Engineer: The target is a pyrimidine/purine nucleoside phosphorylase from Nitrosomonadales: MSQFDNVSVVKKANVFFDGKCVSHSVLFPDGTRKTVGVIMPGSQLTFNIDAPELMEITSGTCQVKIAGDTAAKTYTAGMQFNVAANSSFEIHAQDAVNYVCSFG

The starting nanobody, numbered sequentially rather than by an antibody scheme, is: QVQLQESGGGLVQAGGSLRLSCAASGRTDGINLMGWYRQAPGKERELVATIDSDGDADYADSVRGRFTIARDNAKNTVYLQMNSLNPEDTAVYYCNADWFLATSYLGAYYWGQGTQVTVSS

Here is the predicted structure of the unmutated complex.
Amino acid sequence: MSQFDNVSVVKKANVFFDGKCVSHSVLFPDGTRKTVGVIMPGSQLTFNIDAPELMEITSGTCQVKIAGDTAAKTYTAGMQFNVAANSSFEIHAQDAVNYVCSFG
Amino acid sequence: QVQLQESGGGLVQAGGSLRLSCAASGRTDGINLMGWYRQAPGKERELVATIDSDGDADYADSVRGRFTIARDNAKNTVYLQMNSLNPEDTAVYYCNADWFLATSYLGAYYWGQGTQVTVSS
Repeated sequence: MSQFDNVSVVKKANVFFDGKCVSHSVLFPDGTRKTVGVIMPGSQLTFNIDAPELMEITSGTCQVKIAGDTAAKTYTAGMQFNVAANSSFEIHAQDAVNYVCSFG
Repeated sequence: QVQLQESGGGLVQAGGSLRLSCAASGRTDGINLMGWYRQAPGKERELVATIDSDGDADYADSVRGRFTIARDNAKNTVYLQMNSLNPEDTAVYYCNADWFLATSYLGAYYWGQGTQVTVSS
């Protein structure tokens, strides 16, 4: 589905890698949190993960290599991947990659 | 990782005041938005107040004018001053924090264990 209902959006953006990745925190009524973000075209980024996260790709095409995996995998809209706490993943965005990150 | 520890809860008579504290420890250099939620018996958890790293605060309508959130970035501590308390404020109060480092961390979201506030009539 394409939208969240009845949420608060934190107006100040989370800015990573000099603007190559930008997200907004979304606060749900039950206290859970997600972020909605975009990774700029051509970006090659490595993200370190403190708590377990689910990454859902909502638009665009990217290659993702999770630490410990032997090879990168291609992700497009509707695909998702989990990253364990205290792990990392590399992501190469072929175009503007939109995502939702769910914590824990 | 980050640990959050609430303190300052207790029993207070209606009309009274309490000040809650939430101290953050661990990798605190990534802490950004902090806040307080509360959960009364038989009810869902609800947002009470938030404050960002610049000191900009937001409040639920039910507490606006009575509660004040404040933040000491040097101590990585957020405070909730609760005045004019009434029995409807009785709840477990939870601290939370949004965490990320702009250079390398996608983000995380942490909760404290909670502190009980009980307001007697």

Where is the site?

Analyst: It spans target strands carrying Phe16, Leu27, Arg33, Asn48 and Phe103, and loops carrying Lys12, Phe17 and Asp50. The starting nanobody has no reliable pose. Every structure and outcome here is computed, and none comes from an assay.

Engineer: What does L106E do in the binder's CDR3, where Leu106 has no established contacts?

Analyst: It underperforms in silico. The pose remains uncertain, so contacts offer no explanation.

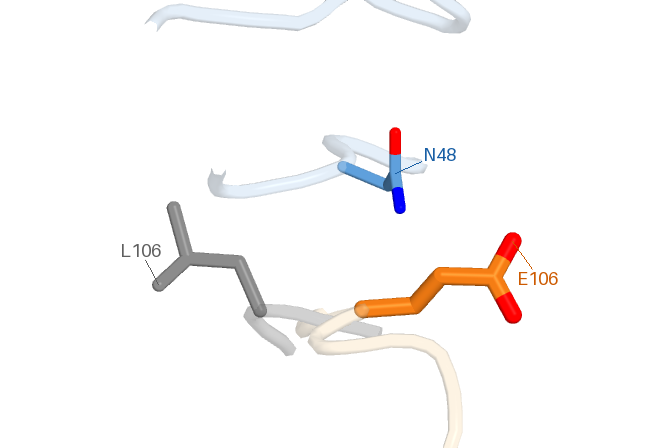
L106E near target Asn48, with the old binder overlaid on the new pose, the old side chain gray, the new orange and target residues blue. Only one of the repeated predictions is pictured each time, with dashes for its possible hydrogen bonds; the text goes by what most predictions agree on, which may be fewer bonds.

Engineer: What about F100I, A102K and Y109I, also in CDR3 and without known partners?

Analyst: This is a better predicted binder and becomes the template, the design that later swaps build on. A credible pose appears, with Ile100 against target Phe16, Lys102 against target Asn14 and Phe16, and Ile109 against target Arg33 and Phe103. Isoleucine plausibly suits these aromatic surfaces, but the swaps share the credit.

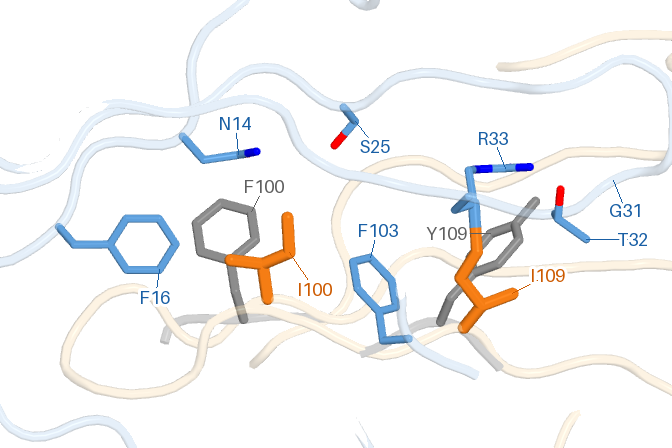
Y109I and F100I with target Phe16, Arg33 and Phe103.

Engineer: Next are D98S, L101F and Y105F. Asp98 forms a salt bridge with target Arg33, Leu101 grazes target Phe16, and Tyr105 rests on target Asn48, Ile49 and Asp50.

Analyst: The design is a poorer predicted binder, with no dependable pose. Losing the charge pair may matter, though no swap is isolated.

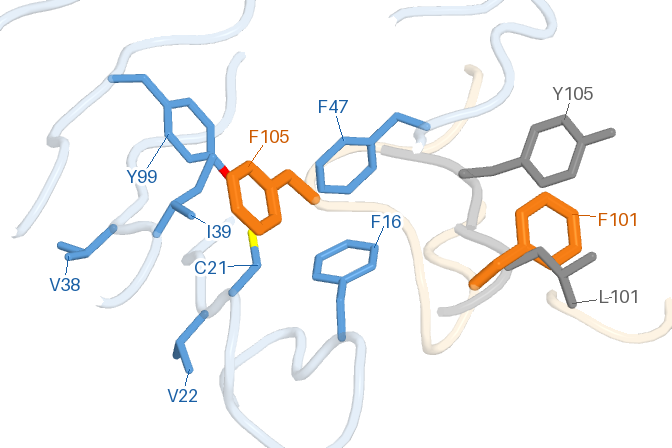
Y105F and L101F, overlaid on the earlier pose, near target Phe16 and Phe47.

Engineer: And T50G? The binder's Thr50, in CDR2, only brushes target Leu27.

Analyst: It underperforms in silico and the pose becomes uncertain. So light a contact explains little; glycine may loosen the binder's strand.

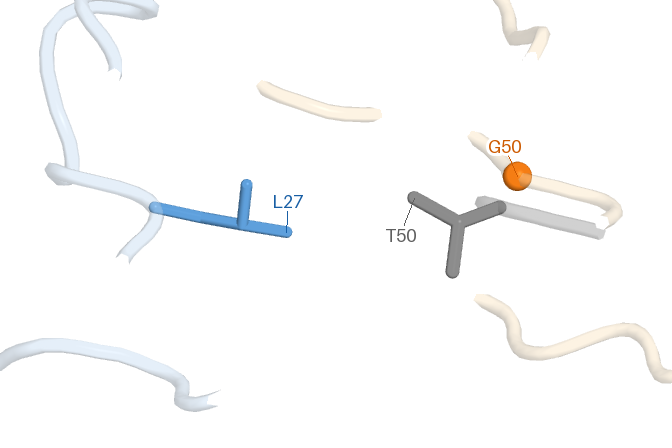
T50G beside target Leu27.

Engineer: Consider L33Y, D98I and G107M. The binder's Leu33, in CDR1, lies against target Leu27, Asp98 pairs with target Arg33, and Gly107 skims target Glu53 and Phe103.

Analyst: That is a far poorer predicted binder, lacking a credible pose. Added bulk and the missing acid are both possible causes.

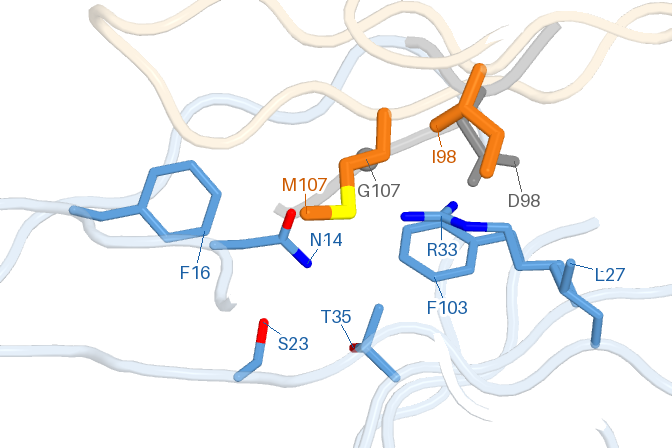
G107M and D98I among target Phe16, Arg33 and Phe103.

Engineer: How does A108L fare? Ala108 has faint contact with target Ala51 and Phe103.

Analyst: It underperforms in silico. No trustworthy pose emerges, perhaps because leucine needs more room than this spot offers.

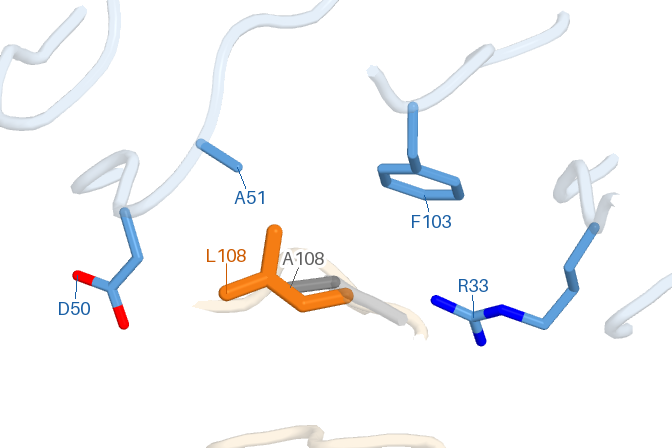
A108L near target Asp50, Ala51 and Phe103.

Engineer: Take R27L, L33I and Y110S. The binder's Arg27 forms a salt bridge with target Asp50, its Tyr110 hydrogen-bonds to that same acid, and its Leu33 meets target Leu27.

Analyst: The result is a poorer predicted binder whose placement is unresolved. Stripping polar partners from target Asp50 could be costly, but the leucine swap may also contribute.

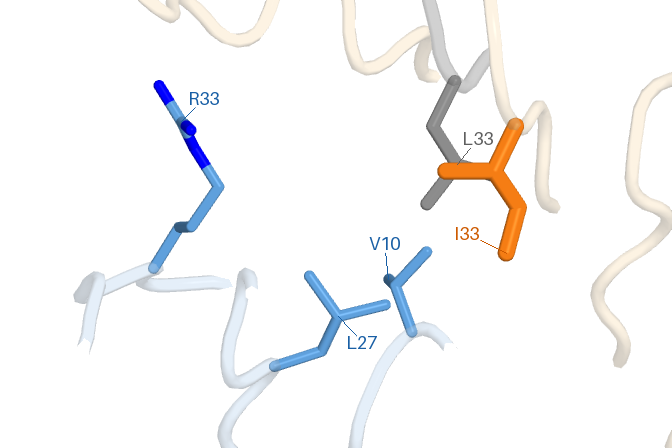
L33I with target Val10, Leu27 and Arg33.

Engineer: What of Y105I, replacing the ring that sits on target Asn48, Ile49 and Asp50?

Analyst: It performs about equally in silico, so the template stays. Ile105 reaches a hydrophobic group of target Phe47, Met55, Phe89 and Tyr99, while the binder's Leu106 leaves target Phe89 and gains a backbone hydrogen bond to target Arg33. The loop seems to trade one comparable arrangement for another.

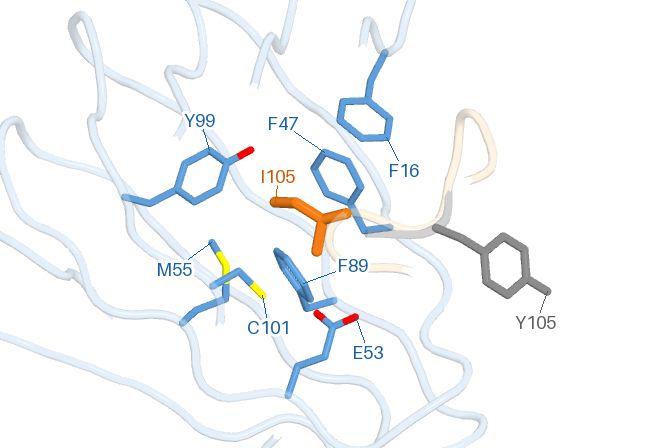
Y105I near target Phe47, Met55 and Phe89, with the old binder overlaid on the new pose.

Engineer: And L33V alone, at the contact with target Leu27?

Analyst: It underperforms in silico, without a settled pose. Valine is still hydrophobic, but may lack leucine's reach and shape.

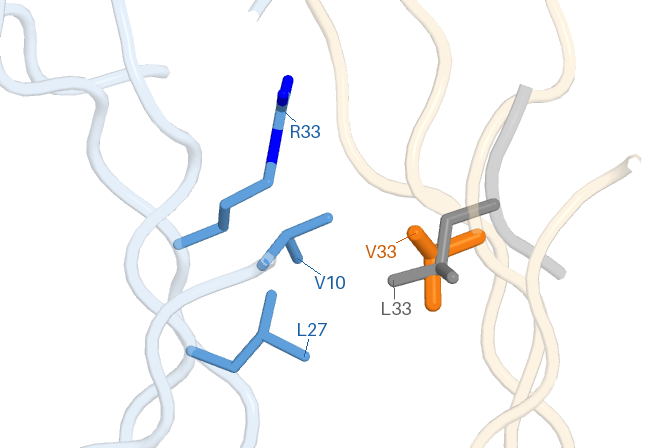
L33V with target Val10, Leu27 and Arg33.

Engineer: Now L106R and G107I. Leu106 nestles among target Phe47, Glu53, Met55, Phe89 and Cys101, and Gly107 is just within reach of target Glu53 and Phe103.

Analyst: The pair outperforms in silico and gives the new template. Arg106 lies along target Asn48 and forms a salt bridge with target Asp50, while Ile107 meets target Phe16 and Phe103. The binder's Tyr105 also picks up target Phe16 and Phe17. Matching a base to the acid and a hydrophobe to the rings probably helps, though their shares are unknown.

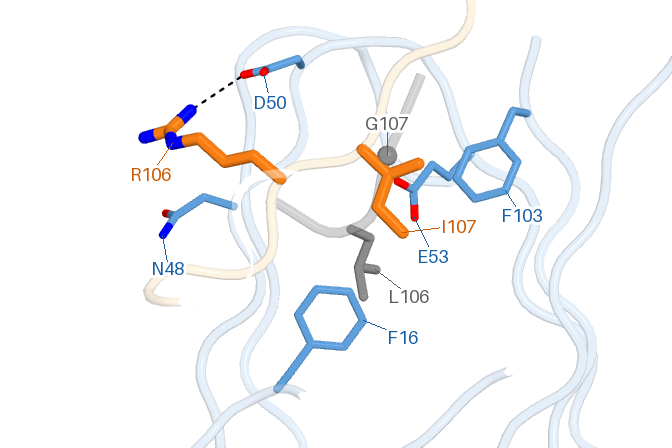
L106R and G107I with target Phe16, Asp50 and Phe103, the old binder overlaid on the new pose.

Engineer: What happens with D98G and Y105D? Asp98 bridges to target Arg33. Tyr105 contacts target Phe16, Phe17, Phe47 and Ile49, and hydrogen-bonds to target Glu53.

Analyst: The design underperforms badly in silico and loses its reliable pose. It removes a salt bridge and puts an acid near aromatic rings and another acid; either could be responsible.

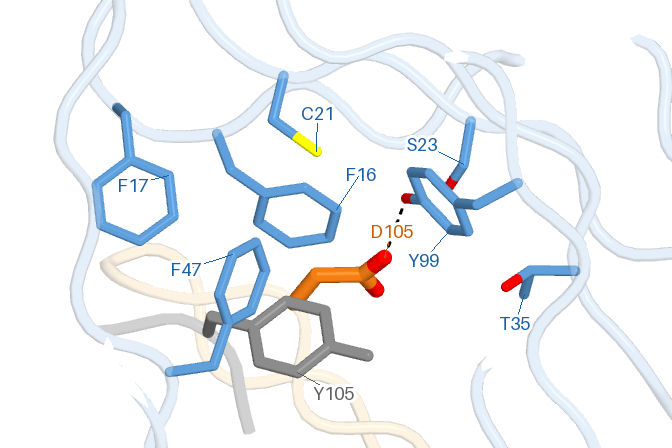
Y105D near target Phe16, Phe17 and Phe47.

Engineer: And Y105G, from that same tyrosine with its aromatic contacts and bond to target Glu53?

Analyst: It is a better predicted binder and takes over as template. Gly105 makes only glancing contacts, and Asp98 loses its salt bridge. However, the binder's Lys102 and Ser104 gain backbone-to-backbone hydrogen bonds with target Phe17 and Asn48, respectively. Glycine likely lets the loop settle close enough for main-chain pairing.

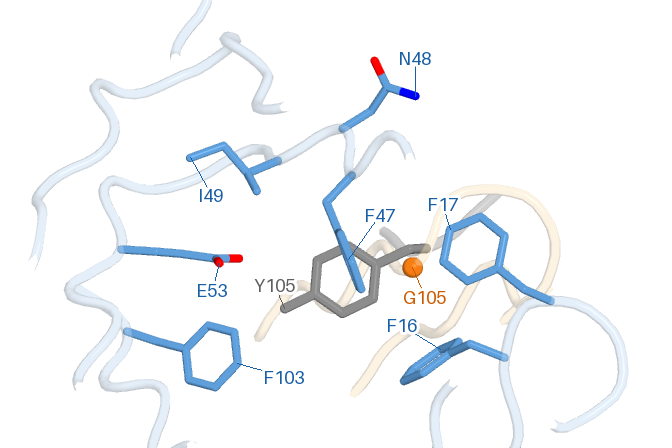
Y105G with target Phe16, Phe17, Phe47 and Asn48.

Engineer: What about D98R, now that Asp98 merely brushes target Ser25?

Analyst: It makes a much poorer predicted binder, with no convincing pose. A long positive side chain near target Arg33 may bring both repulsion and crowding.

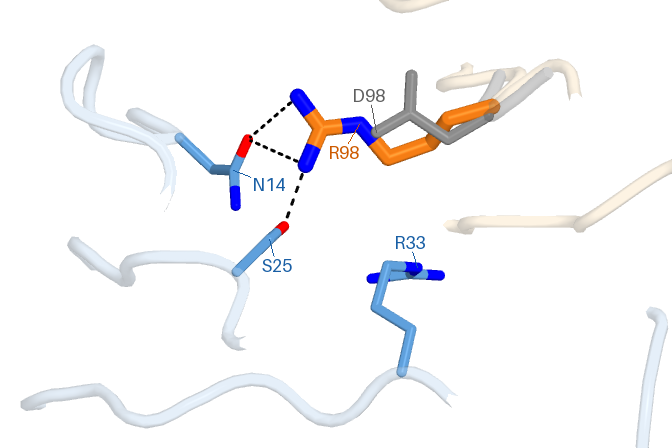
D98R near target Asn14, Ser25 and Arg33.

Engineer: Then A108S, where Ala108 now rests against target Asp50?

Analyst: This outperforms in silico and becomes the template. Ser108 hydrogen-bonds to target Asp50, and Asp98 regains its bridge to target Arg33, although the binder's Leu47 loses a backbone bond with target Pro29. Serine seems to supply a partner for the acid while staying small.

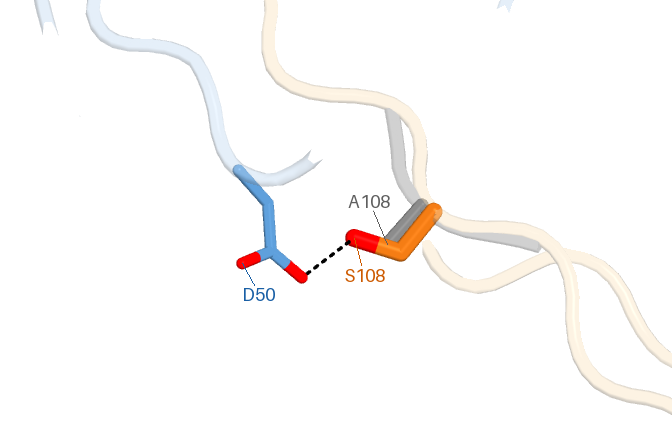
A108S beside target Asp50.

Engineer: Does L101N matter? Leu101 hardly reaches target Phe16.

Analyst: Predicted binding is essentially unchanged, and the swap is not kept. Asn101 makes the same marginal contact, suggesting this side chain contributes little.

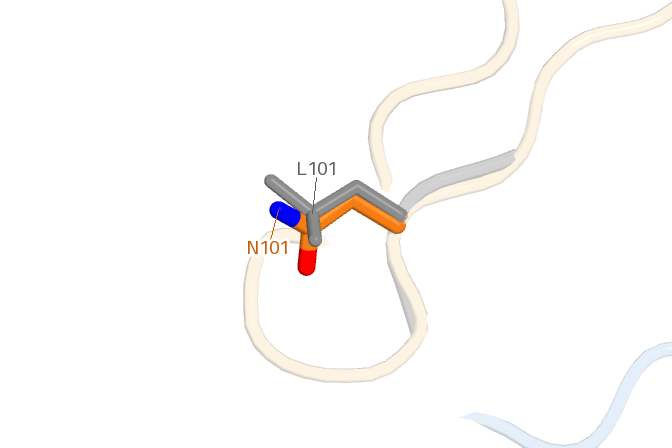
L101N, with no target residue close enough to draw.

Engineer: Consider N96W, I100F and K102A. Asn96 hydrogen-bonds to target Arg33, Ile100 sits on target Phe16, and Lys102 pairs through its backbone with target Phe17.

Analyst: The design is level with the template in silico and is not adopted. Trp96 meets target Leu27, Phe100 covers target Asn14, Val15 and Phe16, and Ala102 keeps the backbone bond. The binder's Leu33 shifts to target Val10, and its Asp52 and Asp56 lose salt bridges to target Lys12, though Ser53 gains a hydrogen bond there. Gains and losses apparently cancel.

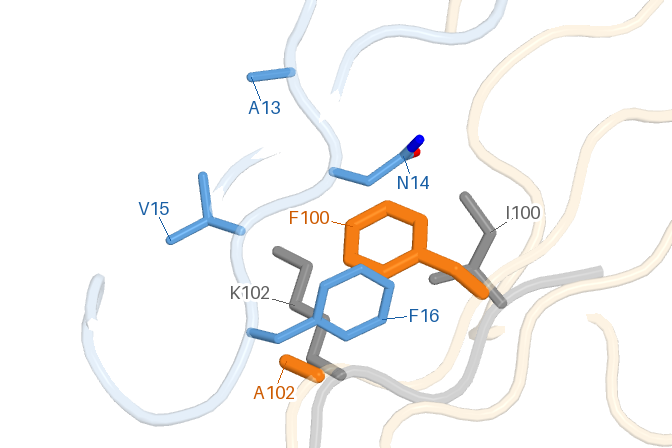
I100F and K102A with target Asn14, Val15 and Phe16.

Engineer: What about K102A alone, at that backbone bond to target Phe17?

Analyst: It is neither a better nor a poorer predicted binder, so lysine stays. Ala102 retains the bond and touches target Phe16. The main chain seems to do the work here.

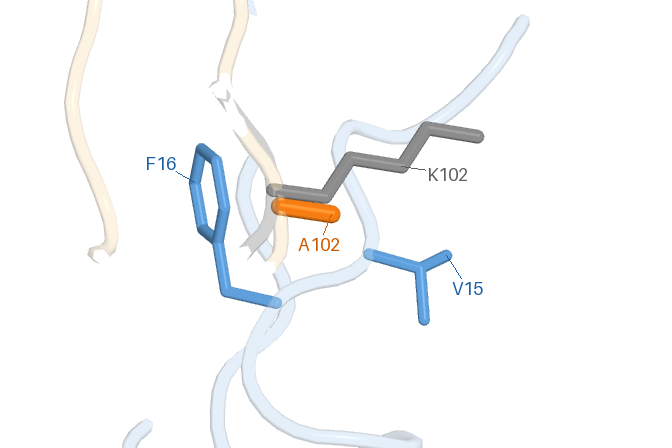
K102A near target Val15 and Phe16.

Engineer: And I100F alone, replacing the isoleucine on target Phe16?

Analyst: It underperforms by a wide margin in silico. Phe100 contacts target Asn14 and Phe16, and the binder's Tyr110 gains a hydrogen bond to target Asp50, so the contacts do not explain the drop. The ring may fit awkwardly unless its surroundings also change.

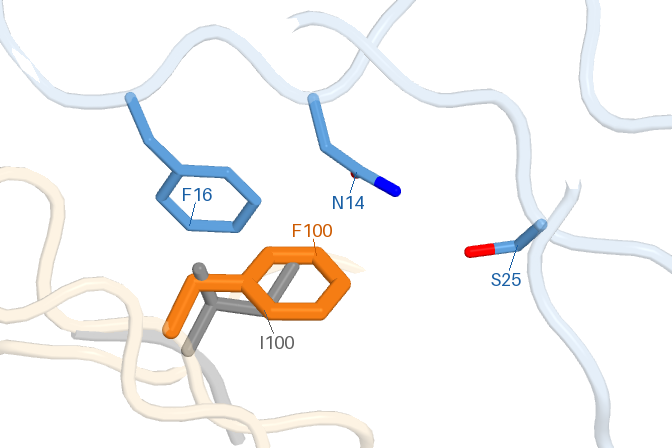
I100F with target Asn14, Phe16 and Ser25.

Engineer: Suppose I100F comes with N96W, altering both the target Phe16 contact and the hydrogen bond to target Arg33?

Analyst: That roughly matches the template in silico, and the template stands. Trp96 again replaces the binder's Leu33 on target Leu27, Phe100 extends to target Val15, and Asp52 and Asp56 let go of target Lys12. Tryptophan therefore offsets the cost of phenylalanine, possibly by shifting the binder so the ring fits.

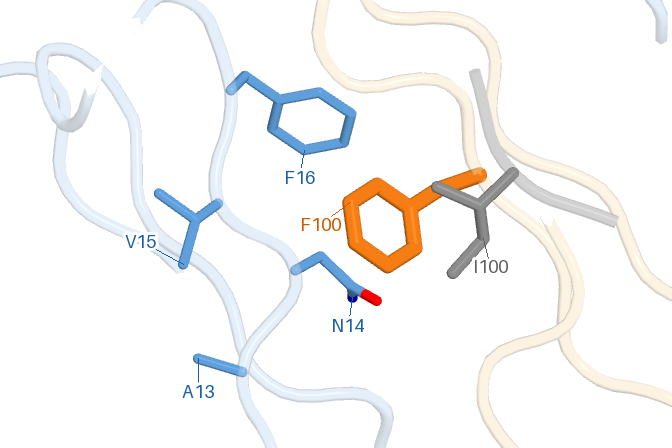
I100F with target Ala13, Asn14, Val15 and Phe16.

Engineer: Which design comes out best overall?

Analyst: The one carrying F100I, A102K, Y105G, L106R, G107I, A108S and Y109I. It is a far better predicted binder than the start, with a confidently modelled interface: QVQLQESGGGLVQAGGSLRLSCAASGRTDGINLMGWYRQAPGKERELVATIDSDGDADYADSVRGRFTIARDNAKNTVYLQMNSLNPEDTAVYYCNADWILKTSGRISIYWGQGTQVTVSS

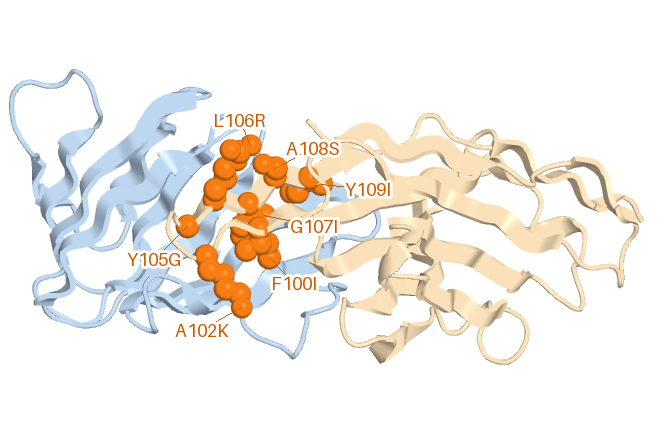
The final complex, with the target pale blue, the binder pale orange and side chains that differ from the start as orange spheres.

Engineer: So what does this target want from a binder?

Analyst: The predictions favor a CDR3 with branched hydrophobes, Ile100, Ile107 and Ile109, over target Phe16 and Phe103. They also favor glycine at binder position 105, which appears to let the backbone at 102 and 104 pair with target Phe17 and Asn48. The side chains at 101 and 102 seem more forgiving.

Around that core, the favored design gives the target's charges complementary partners. Target Asp50 takes Arg106 and the small hydroxyl of Ser108. Target Arg33 takes Asp98, with hydrogen bonds from Asn96 and framework Tyr37. Target Lys12 takes the CDR2 acids Asp52, Asp54 and Asp56. The binder's Leu33 covers target Leu27, while framework Arg45 and Trp111 rest against target Asp30 and Gly31, respectively.

On the binder, the predictions argue against arginine at 98, valine at 33, glycine at 50, leucine at 108, and phenylalanine at 100 without a compensating swap such as N96W.